Student: A tryptophan sits on a helix of our target, the hydrogenase maturation factor HypA from Eubacteriales, and a nanobody is modelled against it.

The target sequence is: MHELPIMEDVLNIVVDFGLRNNANKIVKINLRASALSGIIPKWATIFFKMISRDTIAQDAILEFAISPIRVNCRDCFQESDIQTNPPVFVCSACGSDEVSILSGRDLRIESIGIL

The starting binder is: EVQLVESGGGVVQPGGSLRLSCAASGSTIKNNMMAWYRQAPGKQRELVALIDPNGDTDSADSVKGRFTISRVNAKDTVYLQMNSLRPEDTALYYCYMLKLLGRPSKSYWGQGTLVTVSS

This is the structural model for those sequences.
């Protein structure tokens, strides 16, 4: 559902970057997605392949890094990651369940490989 | 105006089969990606299976080997054959079109057809 608008934004950004840098081709796009984003790399890759046709980003290889859910403990004030599946929302430092979610639900471009 | 109308939902016992249909109007499906999504109560909508304009398909791991998407371009119709149904397949199933001509690409959704798998 939400993969398409996000992948359209990625396409516009990487194509604009490539053209501004006189690239002939975008060959690789490294992406970081929050675990809360709901992005499924398999589907996002397929959507990107379809929308990138006839652009310099056609056939670019997408690589996804999934960021863990990050929380702040309201009891000990330490930030920590929630890494289990399913997630258990407790502070990894003190075990408190009084945590605030710090992570957004977004995806960002970490790097772009051009030729 | 593009419209997608799903049909074929119903109540079925575990292990049973259903075939969903999606009739498109206001656009052909020939050059577009078609897909089926589903949404179970309290869950996010998830992609179940897709078929690209060339006829290449892919499906979610949870339904692989049990569900098959197909298209008949001459009828502007997409199908989802669902076999070996399980209670966890209970959901509202939506037809989806990604219209690839023009930029930005446009998404169209059906209203959904309910599939209930009861034990």
């Amino acid at each position: 559902m939400h993969e398409l608008p996000i992948m359209e934004d990625v396409l516009n950004i990487v194509v604009d970057f490539g053209l501004r840098n006189n690239a002939n081709k975008i060959v690789k796009i490294n992406l970081r997605a929050s675990a809360l984003s709901g992005i499924i790399p398999k589907w996002a890759t397929i959507f990107f392949k379809m929308i990138s046709r006839d652009t310099i980003a056609q056939d670019a290889i997408l690589e996804f890094a999934i960021s863990p859910i990050r929380v702040n403990c309201r009891d000990c004030f330490q930030e920590s990651d929630i890494q289990t599946n399913p997630p258990v929302f407790v502070c990894s430092a003190c075990g408190s369940d009084e945590v605030s979610i710090l992570s957004g639900r977004d995806l960002r471009i970490e790097s772009i490989g051009i030729l | 105006e593009v419209q997608l109308v799903e049909s074929g939902g119903g109540v079925v016992q575990p292990g049973g089969s259903l075939r969903l249909s999606c009739a498109a109007s206001g656009s052909t499906i020939k050059n577009n990606m078609m897909a089926w999504y589903r949404q179970a109560p309290g869950k996010q909508r998830e992609l179940v299976a897709l078929i690209d304009p060339n006829g290449d398909t892919d499906s979610a791991d949870s339904v692989k080997g049990r569900f098959t998407i197909s298209r008949v371009n001459a009828k502007d119709t997409v199908y989802l054959q669902m076999n070996s149904l399980r209670p966890e397949d209970t959901a509202l199933y939506y037809c989806y079109m990604l219209k690839l001509l023009g930029r930005p690409s446009k998404s169209y959704w059906g209203q959904g057809t309910l599939v209930t798998v009861s034990s």

What surrounds that tryptophan?

Tutor: Target W43 shares a hydrophobic surface with L4, I46, F47, M50 and I51, bordered by charged K42 and E8. Every structure and binding effect here is computed, not measured. Numbering runs sequentially along each chain, without an antibody scheme. Mutations are always in the binder, and the parent sequence is the best design so far.

Student: P104, in CDR3, only grazes target E8. Does P104->R strengthen binding?

Tutor: No, predicted binding gets weaker. Arginine finds no steady partner, binder S105 loses its backbone hydrogen bond to E8, and binder D52 leaves target M50. Proline's rigidity may help shape this loop.

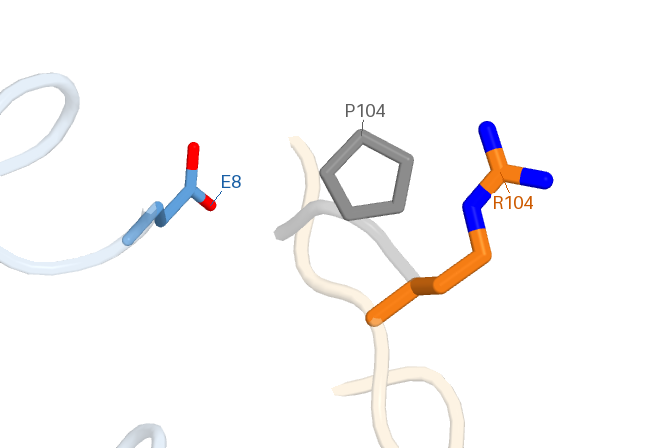
P104->R near target E8, with the old side chain gray, the new one orange and target residues blue. The close-ups each come from a single predicted structure, whose polar contacts are dashed; only those that persist from model to model count as bonds in the text.

Student: D58, in CDR2, lies against target K42, W43 and I46, forming a salt bridge with K42. Would the D58->L variant bind less well than the parent sequence?

Tutor: Yes, far less well in the prediction, with no reliable placement on the target. Leucine might suit the hydrophobic neighbours, but it cannot pair with lysine's charge, which probably matters more.

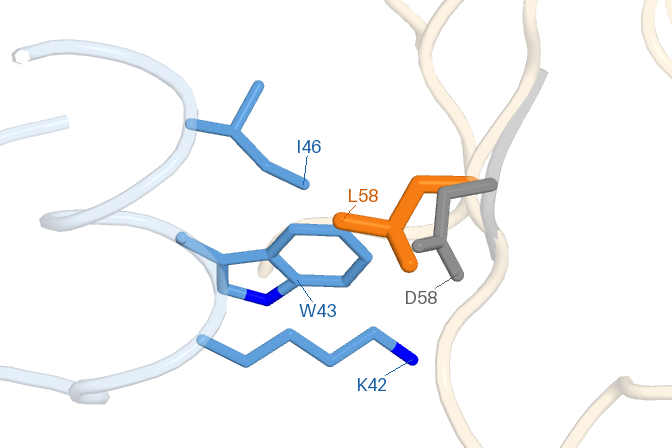
D58->L laid onto the parent's pose, beside target K42, W43 and I46.

Student: Besides that salt bridge, binder R103 brushes target E8, L11, N12 and I51, and P104 brushes E8. Does combining D58->Q, R103->K and P104->V leave binding intact?

Tutor: No, it severely impairs predicted binding, and no convincing complex forms. Losing the negative charge and losing the proline are both plausible causes, though this variant cannot separate them.

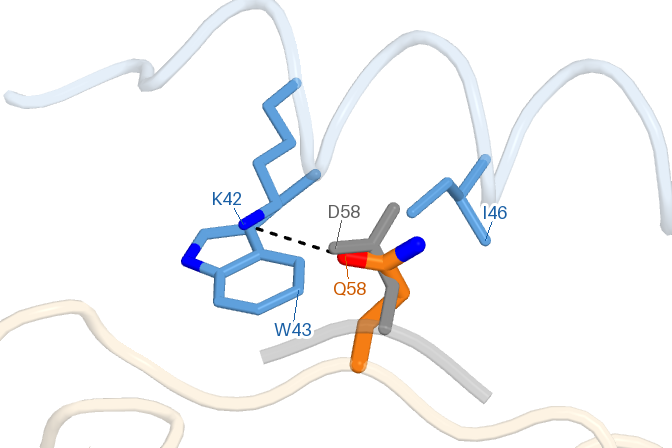
D58->Q with target K42, W43 and I46.

Student: M33 in CDR1 touches target F47, while in CDR3, L100 touches target M50 and S107 skims target L4. How do M33->L, L100->I and S107->E affect recognition?

Tutor: Predicted recognition improves, and this becomes the parent sequence. Binder L33, I100 and P53 gather around M50, and E107 rests against L4, while binder D52 leaves M50 and D58 leaves target I46. Branched hydrophobic side chains may enclose the flexible methionine better, but no single mutation can take the credit.

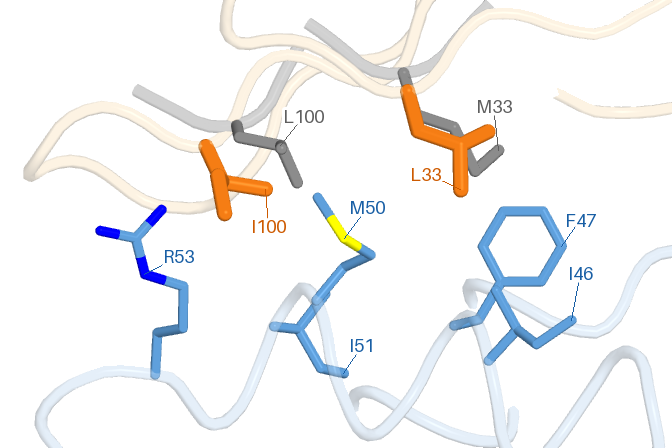
M33->L and L100->I with target I46, F47, M50, I51 and R53.

Student: S59, in CDR2, makes a backbone hydrogen bond to target K42. With S59->W, would the binder hold on more firmly?

Tutor: No, it is expected to hold about as firmly as before, so serine stays. The hydrogen bond survives, presumably because a backbone contact depends little on the side chain.

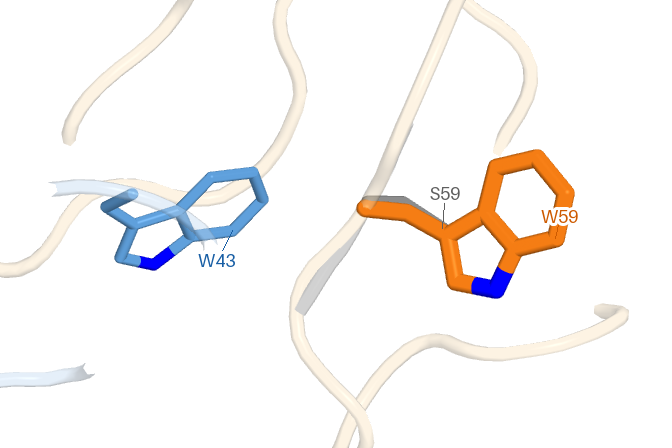
S59->W near target W43.

Student: L33 and I100 both touch target M50, and S59 has that bond to K42. Does the variant with L33->F, S59->N and I100->T outperform the parent sequence?

Tutor: No, it is predicted to underperform badly. F33 reaches target I46, F47 and M50, T100 still meets M50, and N59 keeps the backbone bond, but binder P53 loses M50. Phenylalanine may crowd the site, or threonine may offer too little hydrophobic surface. Touching more residues need not mean fitting better.

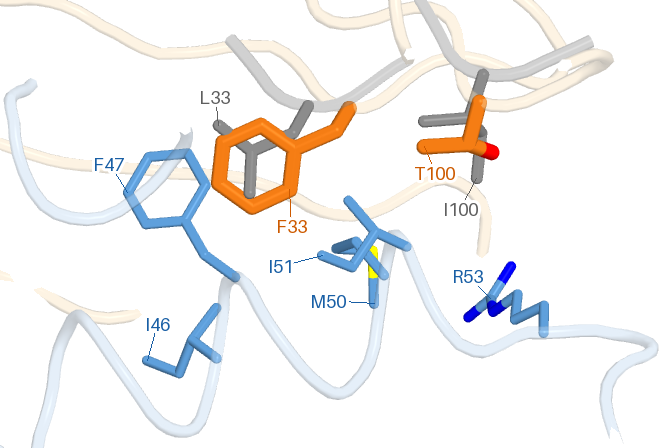
L33->F and I100->T with target I46, F47, M50, I51 and R53.

Student: Does L33->Q alone, replacing the leucine against target M50, strengthen binding?

Tutor: No, computed binding gets much weaker. Glutamine only skims target I46, F47 and M50, although binder D52 and D58 regain their earlier contacts. This isolates position 33 and suggests that a polar amide is a poor partner for this greasy patch.

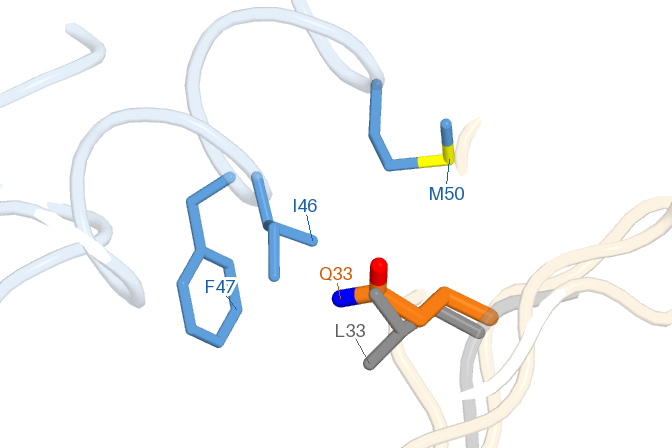
L33->Q with target I46, F47 and M50.

Student: L50 in CDR2 covers target W43 and I46, L98 in CDR3 covers target L4 and F47, and E107 also meets L4. Would a variant with L50->N, L98->A and E107->S bind less well?

Tutor: Yes, far less well by prediction, with no dependable binding arrangement. The starting binder docks with serine at 107, so I suspect the loss of the leucines, one made polar and the other shortened.

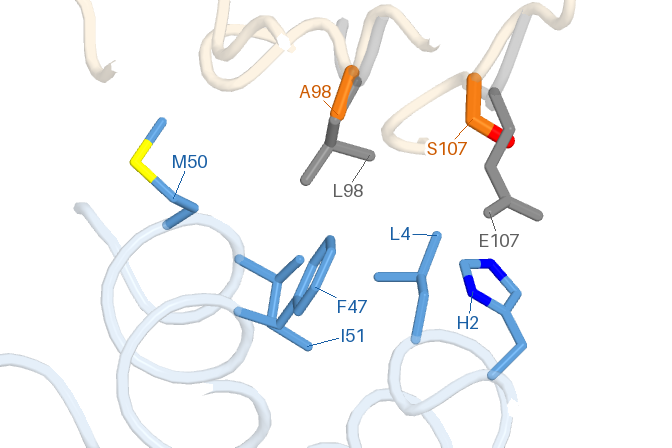
L98->A and E107->S laid onto the parent's pose, with target H2, L4, F47, M50 and I51.

Student: Return to L33 and I100 on target M50, and S59 at target K42. Does combining L33->Q, S59->R and I100->Y leave binding intact?

Tutor: No, modelled binding is greatly impaired, and the binder's position becomes uncertain. L33->Q is already damaging alone. Arginine near lysine and a bulky tyrosine might add trouble, but their share is unknown.

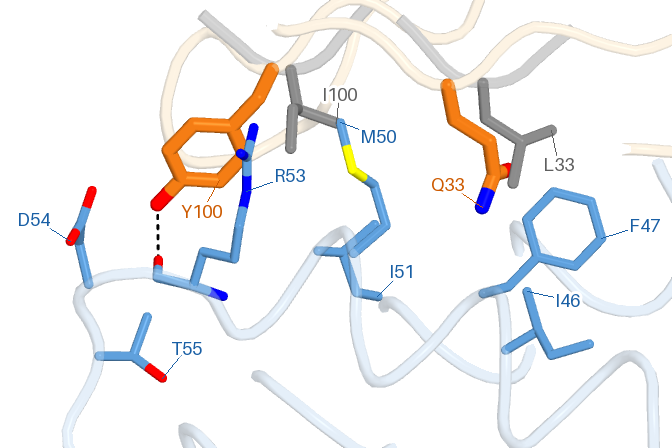
I100->Y and L33->Q with target residues including I46, F47, M50 and I51.

Student: Y96, in CDR3, leans on target F47. Can you help me understand how Y96->V affects recognition, together with L33->Q at the M50 contact and S59->A at the K42 contact?

Tutor: Predicted recognition suffers. Q33 touches M50 and A59 keeps the backbone bond, but V96 has no lasting contact, probably being too short. Binder D58 also loses its salt bridge, and L50 and P53 lose some packing. The contacts do not explain why the setback is milder than with L33->Q alone.

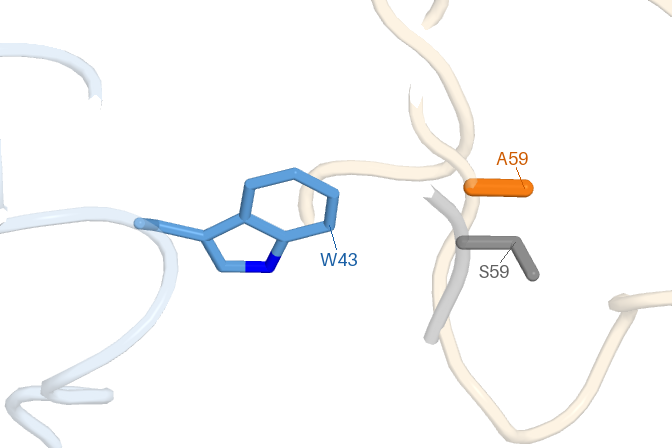
S59->A near target W43.

Student: Binder L33 and CDR2's P53 flank target M50, while S105 in CDR3 hydrogen-bonds to target E8. With L33->D, P53->I and S105->T, would the binder hold more firmly?

Tutor: No, far less firmly, the prediction says. T105 keeps the hydrogen bond. D33 still touches M50 and forms a salt bridge with target R53, which binder I53 also meets, while binder L50 leaves target W43. The new bridge may not repay the cost of putting a charge against a hydrophobic surface.

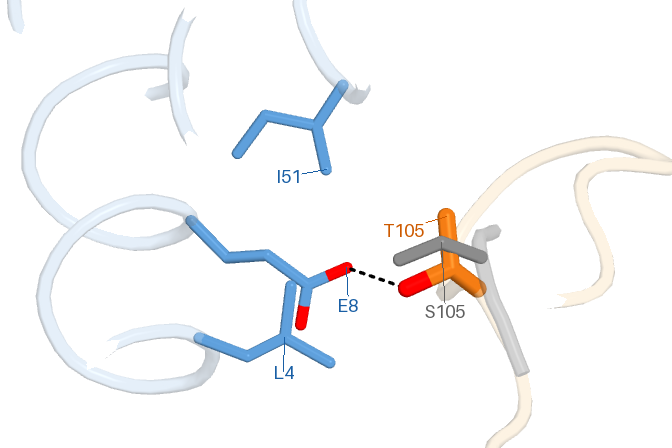
S105->T with target L4, E8 and I51.

Student: Does the S105->D variant, changing only that hydrogen-bond partner of target E8, outperform the parent sequence?

Tutor: No, they are predicted to perform alike, so the parent stays. Aspartate loses the bond and merely brushes target E8, M50 and I51, while binder Y37 gains contacts with target H2 and E3. Either those compensate, or serine's bond contributes little.

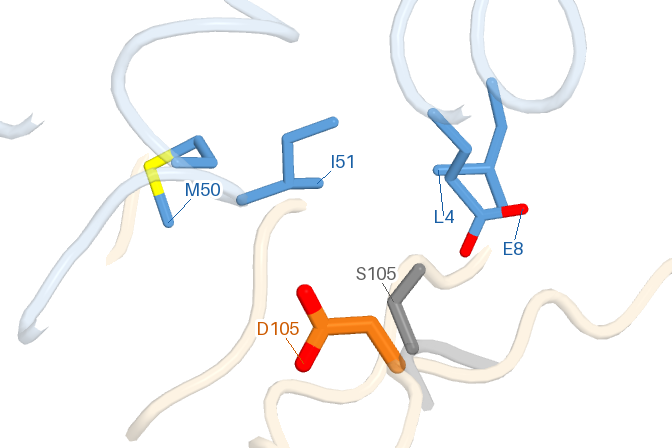
S105->D with target L4, E8, M50 and I51.

Student: L50 sits on target W43 and I46, L98 on target L4 and F47, and I100 on target M50. Do L50->R, L98->I and I100->T strengthen binding?

Tutor: No, predicted binding is much weaker, and the binder shifts. R50 meets target M1 and W43 and pairs with E3, I98 adds M1, and T100 adds I51. Meanwhile, binder framework residue L47 loses W43 and F47, and D58 loses its salt bridge. The new contacts seem a poor exchange for those.

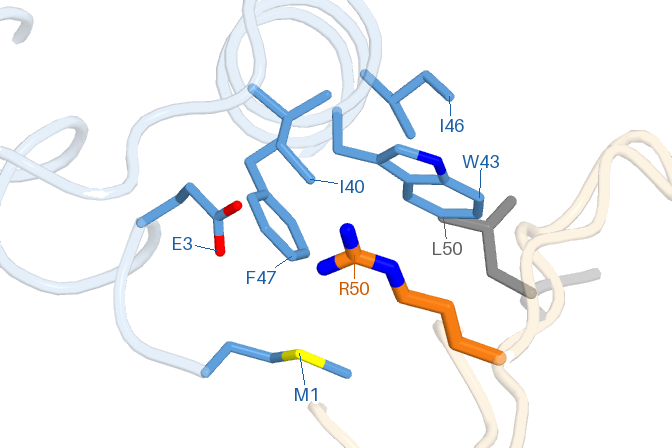
L50->R with target M1, E3, I40, W43, I46 and F47.

Student: D58 meets target K42 and W43, Y96 meets target F47, and I100 meets target M50. Would the variant with D58->I, Y96->K and I100->Y bind less well?

Tutor: Yes, it is expected to bind far less well, and no trustworthy complex emerges. Removing the acid beside K42 and placing a charge beside F47 are both likely liabilities, and tyrosine may crowd M50.

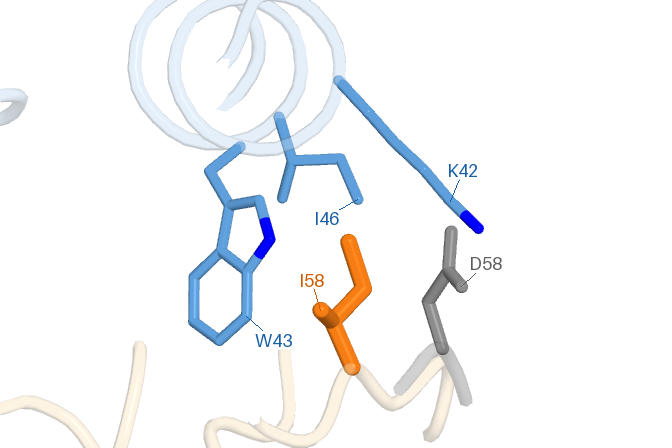
D58->I with target K42, W43 and I46.

Student: Take those same D58 and I100 contacts, plus L98 on target L4 and F47. Does combining D58->E, L98->F and I100->V leave binding intact?

Tutor: No, it sharply impairs computed binding. E58 touches target W43 and I46 but makes no salt bridge, F98 lies on target L4, P5 and E8, and V100 meets I51 instead of M50. Binder positions 96 and 98 both lose F47, and S59 loses K42. Keeping charge and hydrophobicity is apparently insufficient when length and shape change.

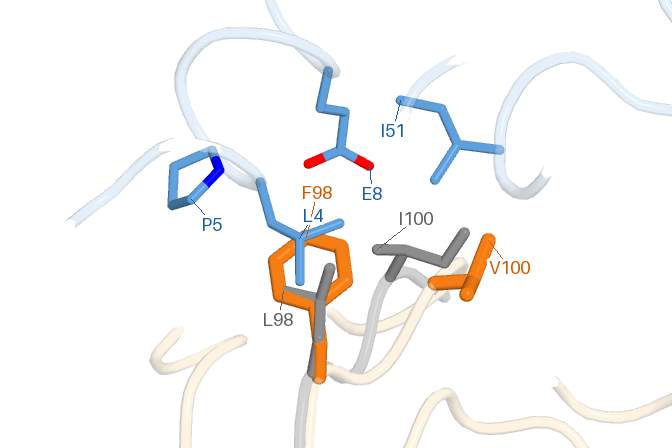
L98->F and I100->V, with the parent laid onto the new pose, beside target L4, P5, E8 and I51.

Student: S105 still hydrogen-bonds to target E8 in the parent sequence. I wonder what S105->Y does to recognition.

Tutor: Recognition improves in the prediction, making this the new parent sequence. Tyrosine keeps a hydrogen bond to E8 while nestling against target L4, E8 and I51. Binder Y37 also gains target H2, and L98 gains M50. The ring probably covers hydrophobic surface that serine, threonine and aspartate are too small to fill.

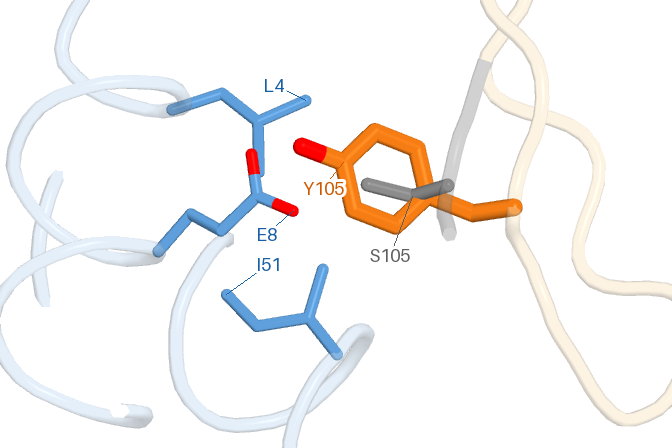
S105->Y with target L4, E8 and I51.

Student: In CDR2, L50 touches target W43 and I46, P53 touches target M50, and D58 touches target K42 and W43. Does the variant with L50->Y, P53->N and D58->E outperform this parent?

Tutor: No, it is predicted to fall far short, without a credible bound position. Added bulk beside W43, a more flexible loop and a longer acid could each contribute.

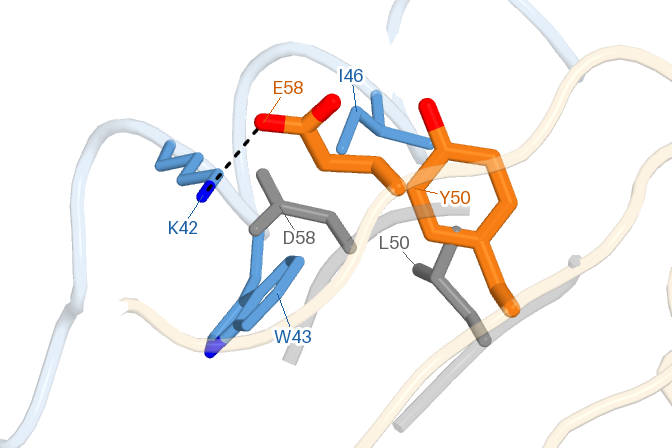
D58->E and L50->Y with target K42, W43 and I46.

Student: Which design comes out best overall?

Tutor: The one carrying M33->L, L100->I, S105->Y and S107->E. Its interface is confidently modelled, and its predicted binding is far better than the starting binder's.

Its sequence is: EVQLVESGGGVVQPGGSLRLSCAASGSTIKNNLMAWYRQAPGKQRELVALIDPNGDTDSADSVKGRFTISRVNAKDTVYLQMNSLRPEDTALYYCYMLKILGRPYKEYWGQGTLVTVSS

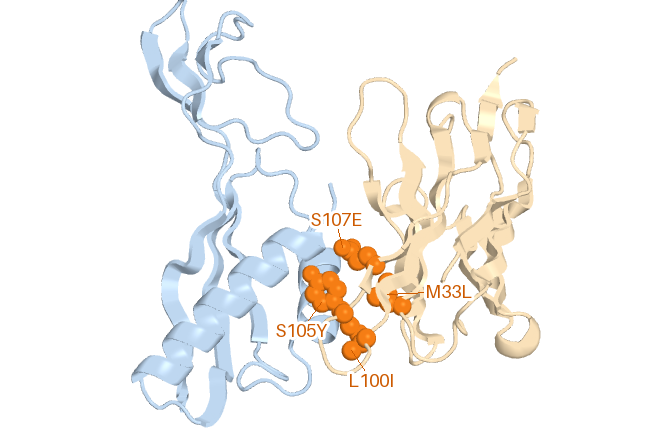
The whole final complex, with the target pale blue, the binder pale orange and side chains that differ from the start as orange spheres.

Student: What does this target want from a binder?

Tutor: The predictions favor closely fitted hydrophobic cover: binder L47 and L50 over target W43, Y96 and L98 against target F47, and L33, P53 and I100 around target M50. Of these, only position 33 is changed alone, so the other preferences are less certain.

At the edges, they favor a short acid, binder D58, paired with target K42, and an aromatic that can hydrogen-bond, Y105, beside target L4, E8 and I51. Binder position 59 appears to work through its backbone and tolerates even tryptophan.

They argue against replacing binder D58 or P104, putting polar or charged side chains at 33 or 50, and assuming that extra bulk at 33, 50, 98 or 100, or a new salt bridge, will make up for disturbed packing.